Reading the interface of a minibinder against a DUF2780 protein

The target was a DUF2780 domain-containing protein from Bacteroidota, and the sequence used may be just one domain of it. The binder was a 67-residue miniprotein built around two helices.

Target sequence: MKKIVLFFTLMAGVATVSQAQIKLPGGAGDVVKNFIAPPAIGDVGKTASGIADLLGSKLSLGATEKKSTLDAVTSFLGQKKDILGLAKTNPADYLKKFNPLQQGFMGKMKTILGAAKYAKLLGLKPSGSNIAGNLLSNLFF

Starting binder sequence: NSPSSFSKSDIIEIIKFRIWQRIQDIGEVGEVLKEDPGDAEELIRILRKHVKDLIEFVFALFFAFSQ

A model of the two together, with the target as the first chain:
């Protein structure tokens, strides 16, 4: 059984039910602002600590999980900050560099959290107008 | 006069990348739902969220091509 075919069939069914709630972009500027532009990263340490505290609360992390999360987030944000300047000047090159950083980070998080908590982490990914100004957007965009 | 920091092709590439990300997220949540239905109500809600986001990005892609 091809899992990809099953997922697309399921997604088509769910998509038809949800279409009335879809928010369309108002123009290219809205697409950039709400879906595309990465958030600025200020102080890596403060940002990572705030994220680890928030995830600790939202995912009910134990002490070891929270410490490992803090270390992984700190490392990821440091690496992302080094390339963040490209996002405005060469977005294609930014995505080329961001993708492997993101995949490595998300792999670490899946290992730290296990499958069930990792799925819940994916549920915290900000969407639409909530992407701007959300602390967790730093992890995903 | 509406200068953009991103070209049409840059916007399209970024939206394609976001679509790819959402497909991966849907896959991960779907596998957990299949193997651990104890949290099924929450996982279904999360799955619906990612499907909604995917659809929004697909419409954004079609909108970007039409510009």
């Amino acid at each position: 059984m091809k899992k990809i075919v099953l997922f697309f069939t399921l997604m088509a069914g769910v998509a038809t039910v949800s279409q009335a709630q879809i928010k369309l972009p108002g123009g290219a500027g809205d697409v950039v602002k709400n879906f595309i532009a990465p958030p600025a990263i200020g102080d890596v340490g403060k940002t990572a600590s705030g994220i680890a505290d928030l995830l600790g609360s939202k995912l009910s992390l134990g002490a070891t999980e929270k410490k490992s999360t803090l270390d992984a987030v700190t490392s990821f944000l440091g690496q992302k900050k080094d390339i963040l300047g490209l996002a405005k000047t060469n977005p294609a090159d930014y995505l080329k560099k961001f993708n492997p950083l993101q995949q490595g980070f998300m792999g670490k998080m899946k290992t730290i959290l296990g499958a069930a908590k990792y799925a819940k982490l994916l549920g915290l990914k900000p969407s639409g107008s909530n992407i701007a100004g959300n602390l967790l957007s730093n992890l995903f965009f | 006069n509406s200068p953009s920091s991103f070209s049409k092709s840059d916007i399209i590439e970024i939206i394609k990348f976001r679509i790819w990300q959402r497909i991966q997220d849907i896959g991960e949540v779907g596998e957990v739902l299949k193997e651990d239905p104890g949290d099924a109500e929450e996982l279904i809600r999360i799955l619906r969220k990612h499907v909604k986001d995917l659809i929004e990005f697909v419409f954004a892609l079609f909108f970007a091509f039409s510009q």

The site on the target was mostly helical. It included a greasy stretch around V31, V32, F35 and I36, a surface running from P91 through L95 and F98 to N99, and a region from K110 to S127 where lysines lay among nonpolar residues. Every structure and effect on binding described here is a computed estimate, not a measurement. Each design made one or more swaps in the binder and was compared with the parent sequence, meaning the best one found up to that point.

Design 1. F17Y, E31K and D39E together were predicted to be a neutral change. In the first helix, the binder's F17 had packed against target L95, F98 and N99; tyrosine lost F98 but hydrogen-bonded to N99. Binder E39, in a loop, kept the salt bridge to target K120, while binder K31 put a positive charge near target K110. Small gains and losses may have cancelled, and the parent sequence stayed.

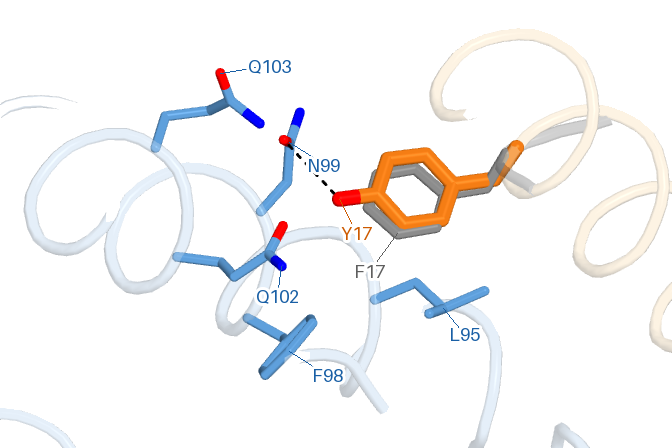
F17Y beside target L95, F98, N99, Q102 and Q103, with the old side chain gray, the new one orange and target residues blue. Each close-up shows one of several predicted models, with close polar atoms joined by dashes; the text counts only contacts that most of the models share.

Design 2. The D39W, K49Q, E56K mutant was expected to bind far less avidly than the parent sequence. Binder D39 had paired with target K120, and in the second helix K49 had hydrogen-bonded to target S127 and the K125 backbone, while E56 had lain against target I22 and K23. The swaps removed an acid and reversed another near a lysine-rich surface, a plausible cost. The model could not place this binder reliably, so its new contacts were unknown, and it was dropped.

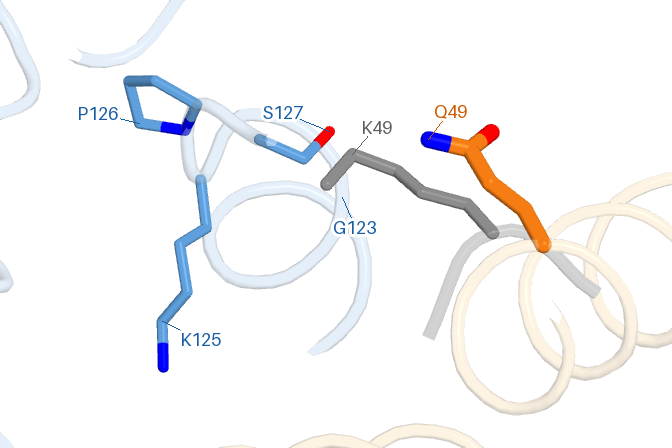
K49Q, laid onto the earlier design's pose, with target G123, K125, P126 and S127.

Design 3. Following F59L, predicted binding was essentially unaltered. The phenylalanine in the binder's second helix had covered target I22 and L24, and the smaller leucine reached only L24. Elsewhere, binder W20 gained contact with target N99. An aromatic ring seemed dispensable here, but the swap was not kept.

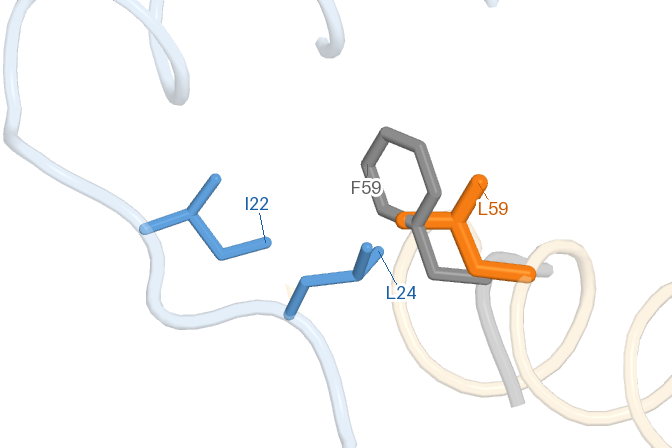
F59L with target I22 and L24.

Design 4. With Q21Y, K49E and F57A, the modelled binder held the target less firmly. Binder Q21 had only grazed the target, whereas tyrosine packed against target N99 and Q102 and hydrogen-bonded to N99. However, binder E49 lost the lysine's contacts with target G123, K125 and S127, binder A57 no longer reached target F35, and the pose shifted. The losses may have outweighed the tyrosine's gains, and the swaps were discarded.

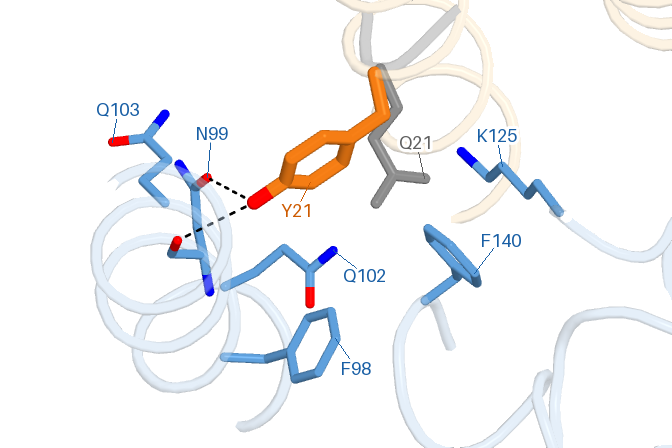
Q21Y with target F98, N99, Q102, Q103, K125 and F140.

Design 5. F17K, I46W and F57D within the binding region were predicted to disfavor binding strongly. The binder's two phenylalanines had rested on largely nonpolar target surfaces, F17 around L95 and F98, and F57 on F35, where charged replacements would be costly to bury. Binder I46 had lain against target G123, perhaps leaving little room for tryptophan. No trustworthy pose emerged to test these explanations, and the parent sequence stood.

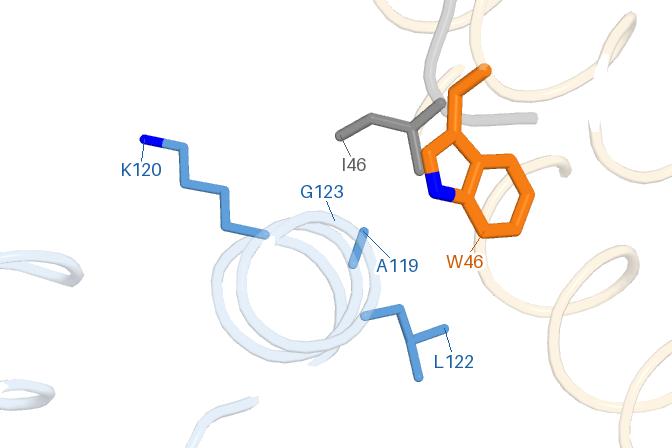
I46W with target A119, K120, L122 and G123.

Design 6. Carrying F6Y and V32I, the modelled complex appeared more stable than that of the parent sequence. The binder's loop residue F6 had touched target V32, K88 and P91. Tyrosine kept P91, moved onto I36 and A37, and hydrogen-bonded to the A87 backbone, a bond phenylalanine's ring cannot make. Binder I32 covered target A115 and A119 as valine had. The pose shifted, costing contacts that included the salt bridge from binder D39 to target K120. The hydroxyl was an attractive explanation, though neither swap was tried alone. This became the parent sequence.

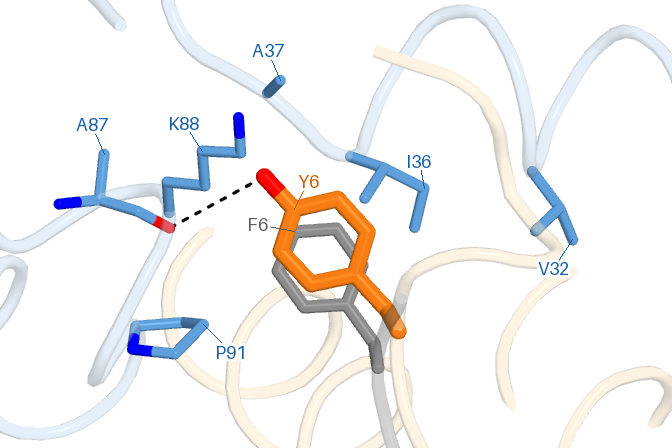
F6Y with target V32, I36, A37, A87, K88 and P91.

Design 7. K49N, H50I and F63Y, all in the second helix, were probably neutral for predicted binding. Binder N49 lost the lysine's hydrogen bonds to target K125 and S127. Binder I50 still packed against target L122 but could not make histidine's bond to its backbone, which binder R22 now supplied. Binder Y63 added target V32 to its existing contacts with A28 and G29. The K49 bonds therefore seemed expendable, at least with compensation. The parent sequence was retained.

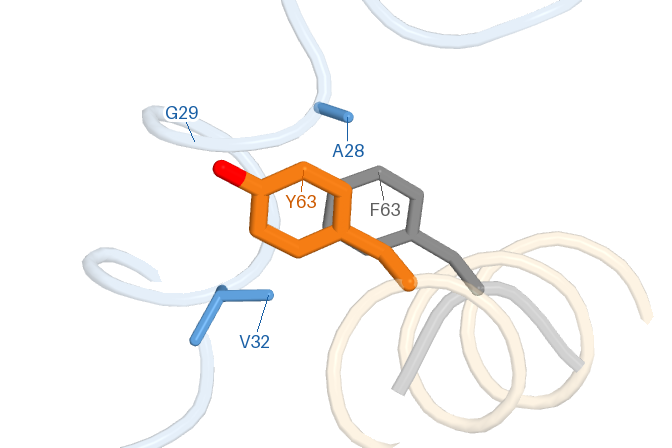
F63Y with target A28, G29 and V32.

Design 8. The P3V, D10M, F57V mutant was expected to bind less avidly than the parent sequence. Near the binder's N-terminus, valine reached target K33 where proline had made no lasting contact. Binder M10 still touched target P91, and binder V57 still touched target F35, although K49 lost its bond to target S127. The contacts did not clearly explain the decline; valine's smaller surface and weak helix preference at position 57 may have contributed. Nothing was carried forward.

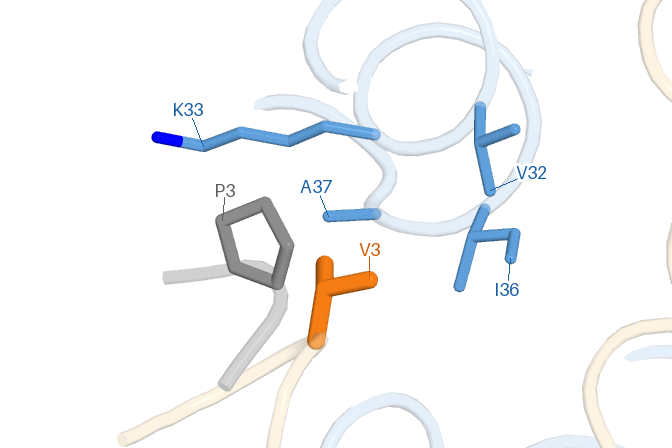
P3V with target V32, K33, I36 and A37.

Design 9. Following F17H and E56I, predicted binding was reduced. Binder H17 kept target L95 and F98 but lost N99. Binder E56 had only brushed the target in this parent sequence, and isoleucine found no lasting partner. The smaller, more polar histidine ring was a plausible culprit, but the paired swaps left that uncertain. Both were set aside.

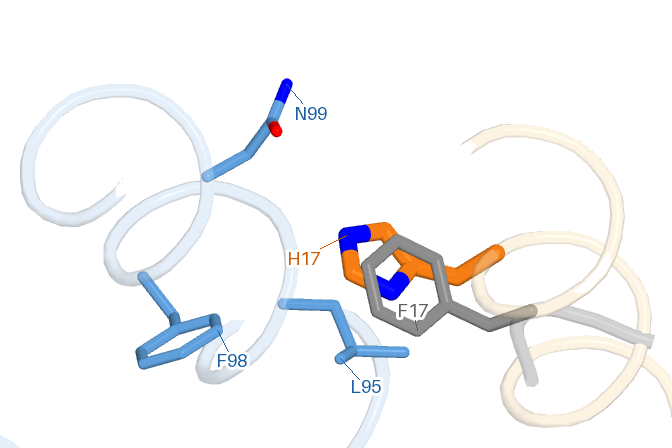
F17H with target L95, F98 and N99.

Design 10. With A60V, the binder was predicted to hold the target just as firmly. Alanine in the second helix had touched target V31, and valine touched F35 instead. Some packing appeared elsewhere, including binder I15 against target I36. Trading one nonpolar neighbor for another apparently brought no net benefit, so alanine stayed.

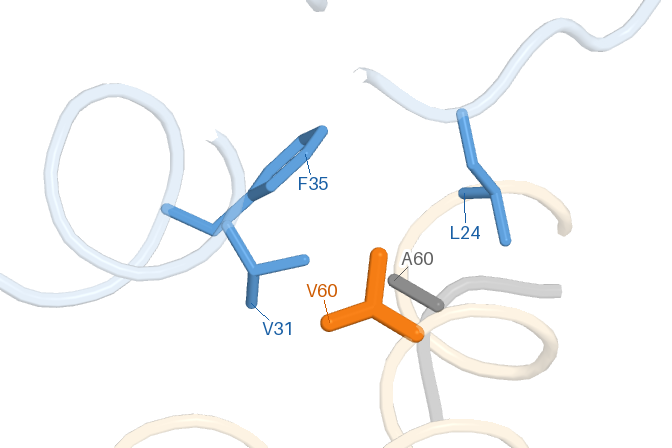
A60V with target L24, V31 and F35.

Design 11. F17A, in the binder's first helix, disfavored binding in the prediction. Alanine kept contact with target L95 but could not reach F98 or N99. Because this swap came alone, it gave direct evidence that the phenylalanine mattered, presumably by covering that whole patch. F17 was retained.

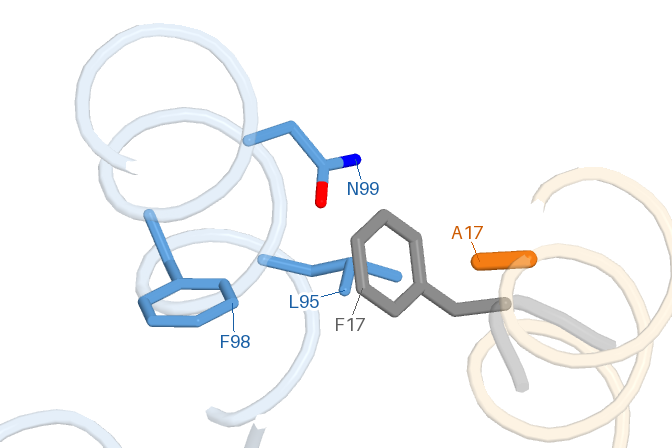
F17A with target L95, F98 and N99.

Design 12. Carrying I11T, R22Y and F62Q, the computed complex appeared more stable. Binder R22 had hydrogen-bonded to the target's P126 backbone, but it had also held a positive charge beside target K125. Tyrosine gave up the bond and kept the packing against K125 without the repulsion. Binder T11 only skimmed target V32 and I36, where isoleucine had packed, and position 62 made no lasting contact before or after. Relief of charge repulsion was the likeliest reading, though it was not isolated. All three swaps entered the parent sequence.

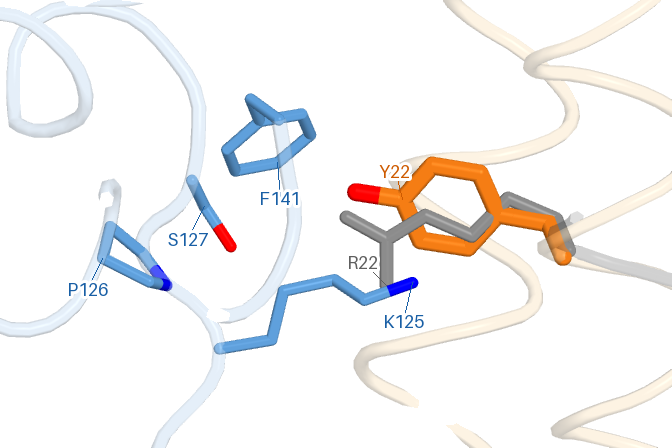
R22Y with target K125, P126, S127 and F141.

Design 13. F17Y, this time alone, was predicted to give a far worse binder. Tyrosine touched target L95, F98 and N99 just as phenylalanine had, without the hydrogen bond to N99 seen in design 1. Elsewhere, binder K49 lost its bond to target S127 and some packing was rearranged. An unpaired hydroxyl may have been costly, but the contacts hardly accounted for so large a drop. The swap was rejected; its apparent harmlessness in design 1 had come with a different parent sequence and companion swaps.

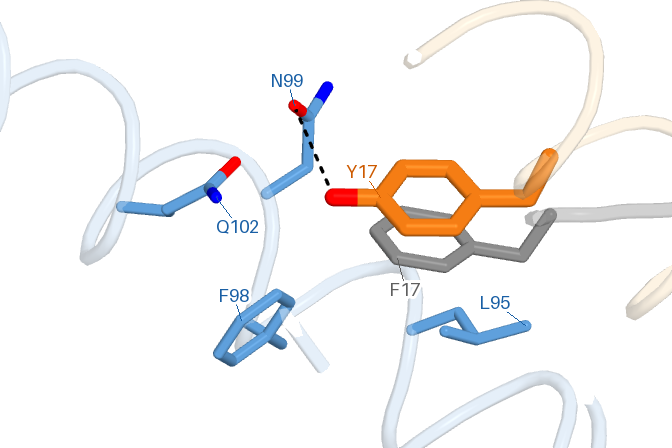
F17Y with target L95, F98, N99 and Q102.

Design 14. The D25E mutant was expected to bind more avidly than the parent sequence. Aspartate in the binder's first helix had touched target L122 and formed a salt bridge with K125. Glutamate kept the bridge and packed against K125 itself, its extra methylene perhaps allowing a more comfortable pairing. Binder E28 also gained a hydrogen bond to target Y118 and binder I46 reached target A119, while binder H50 lost its bond to the L122 backbone. This single swap was carried forward.

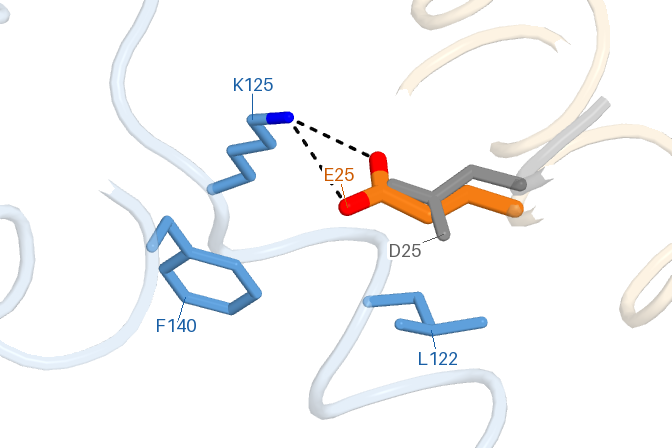
D25E with target L122, K125 and F140.

Design 15. Following R18N and V58I, modelled binding was reduced. In the first helix, binder R18 had lain against target F141, whereas the shorter asparagine touched F35. Binder I58 reached target M11, where valine had lacked a partner. The pose shifted, binder Q21 moved its hydrogen bond from target Q102 to K125, and binder K49 let go of target S127. The added packing apparently did not compensate, and neither swap was kept.

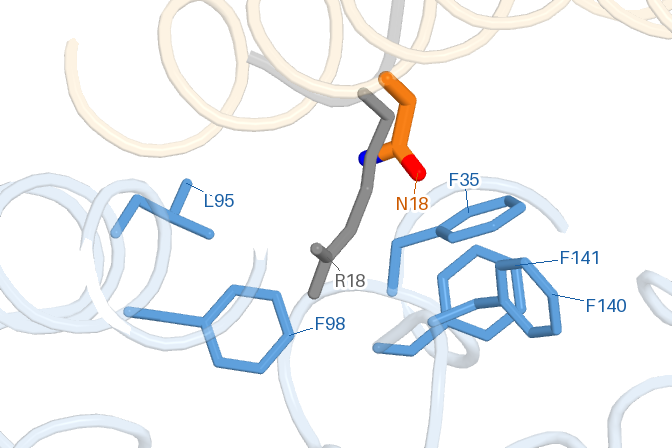
R18N with target F35, L95, F98, F140 and F141.

Design 16. With I32T, the binder was computed to hold the target about as firmly. Threonine touched target A115 and A119 as isoleucine had, although the contacts from binder E28 to target Y118 (the hydrogen bond) and from binder I46 to target A119 disappeared. The position seemed to accept a branched side chain even when it was partly polar. The parent sequence was unchanged.

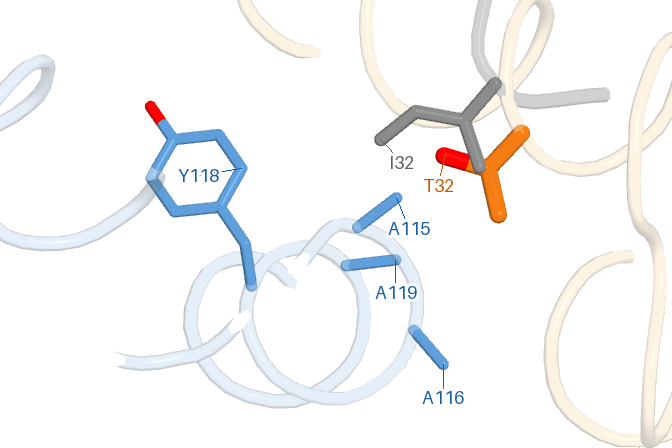
I32T with target A115, A116, Y118 and A119.

Design 17. R18N on its own was predicted to disfavor binding. Asparagine scarcely reached target F141, the pose shifted, and the hydrogen bonds of binder Q21 and K49 changed as in design 15. R18N was thus enough to cause a decline without V58I. Arginine's long side chain probably helped seat the helix against the aromatic ring, and it was retained.

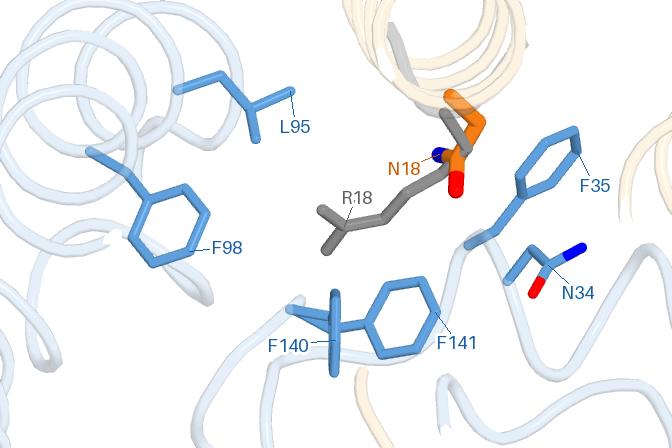
R18N with target N34, F35, L95, F98, F140 and F141.

The best binder overall was design 14, which carried F6Y, I11T, R22Y, D25E, V32I and F62Q. It was predicted to bind far better than the starting sequence, with a confidently modelled interface.

Final binder sequence: NSPSSYSKSDTIEIIKFRIWQYIQEIGEVGEILKEDPGDAEELIRILRKHVKDLIEFVFALQFAFSQ

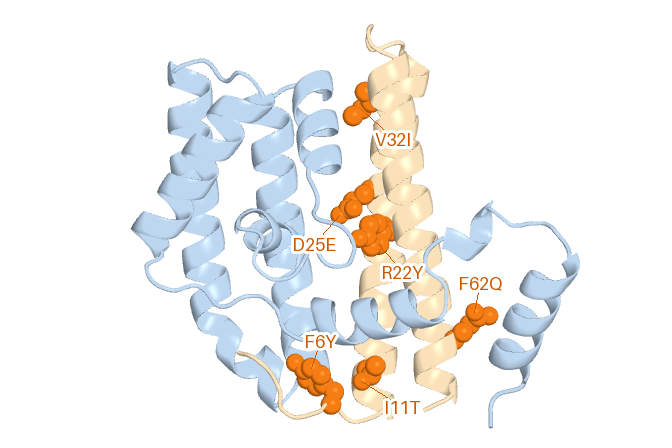
The whole final complex, with the target pale blue, the binder pale orange and the side chains that differ from the start as orange spheres.

The predictions favored a binder whose first helix carried most of the interface. They preferred phenylalanine at binder position 17 over target L95, F98 and N99, the long arginine at 18 against target F141, and glutamate at 25 paired with target K125. Single swaps supported each of these choices. With less certainty, they favored tyrosine at 6, bonding to the target backbone around I36 and A87, and an uncharged aromatic at 22 beside K125. Binder I14 against target I36, P91 and L95, and binder E28 paired with target K110, persisted but were never varied. Binder positions 32, 59 and 60 tolerated modest changes in size.

The predictions argued against shrinking binder F17 or making it more polar, and against shortening R18. More tentatively, they discouraged placing positive charge beside the target's lysines or replacing binder F57, whose every swap came in a multi-swap design with weaker predicted binding.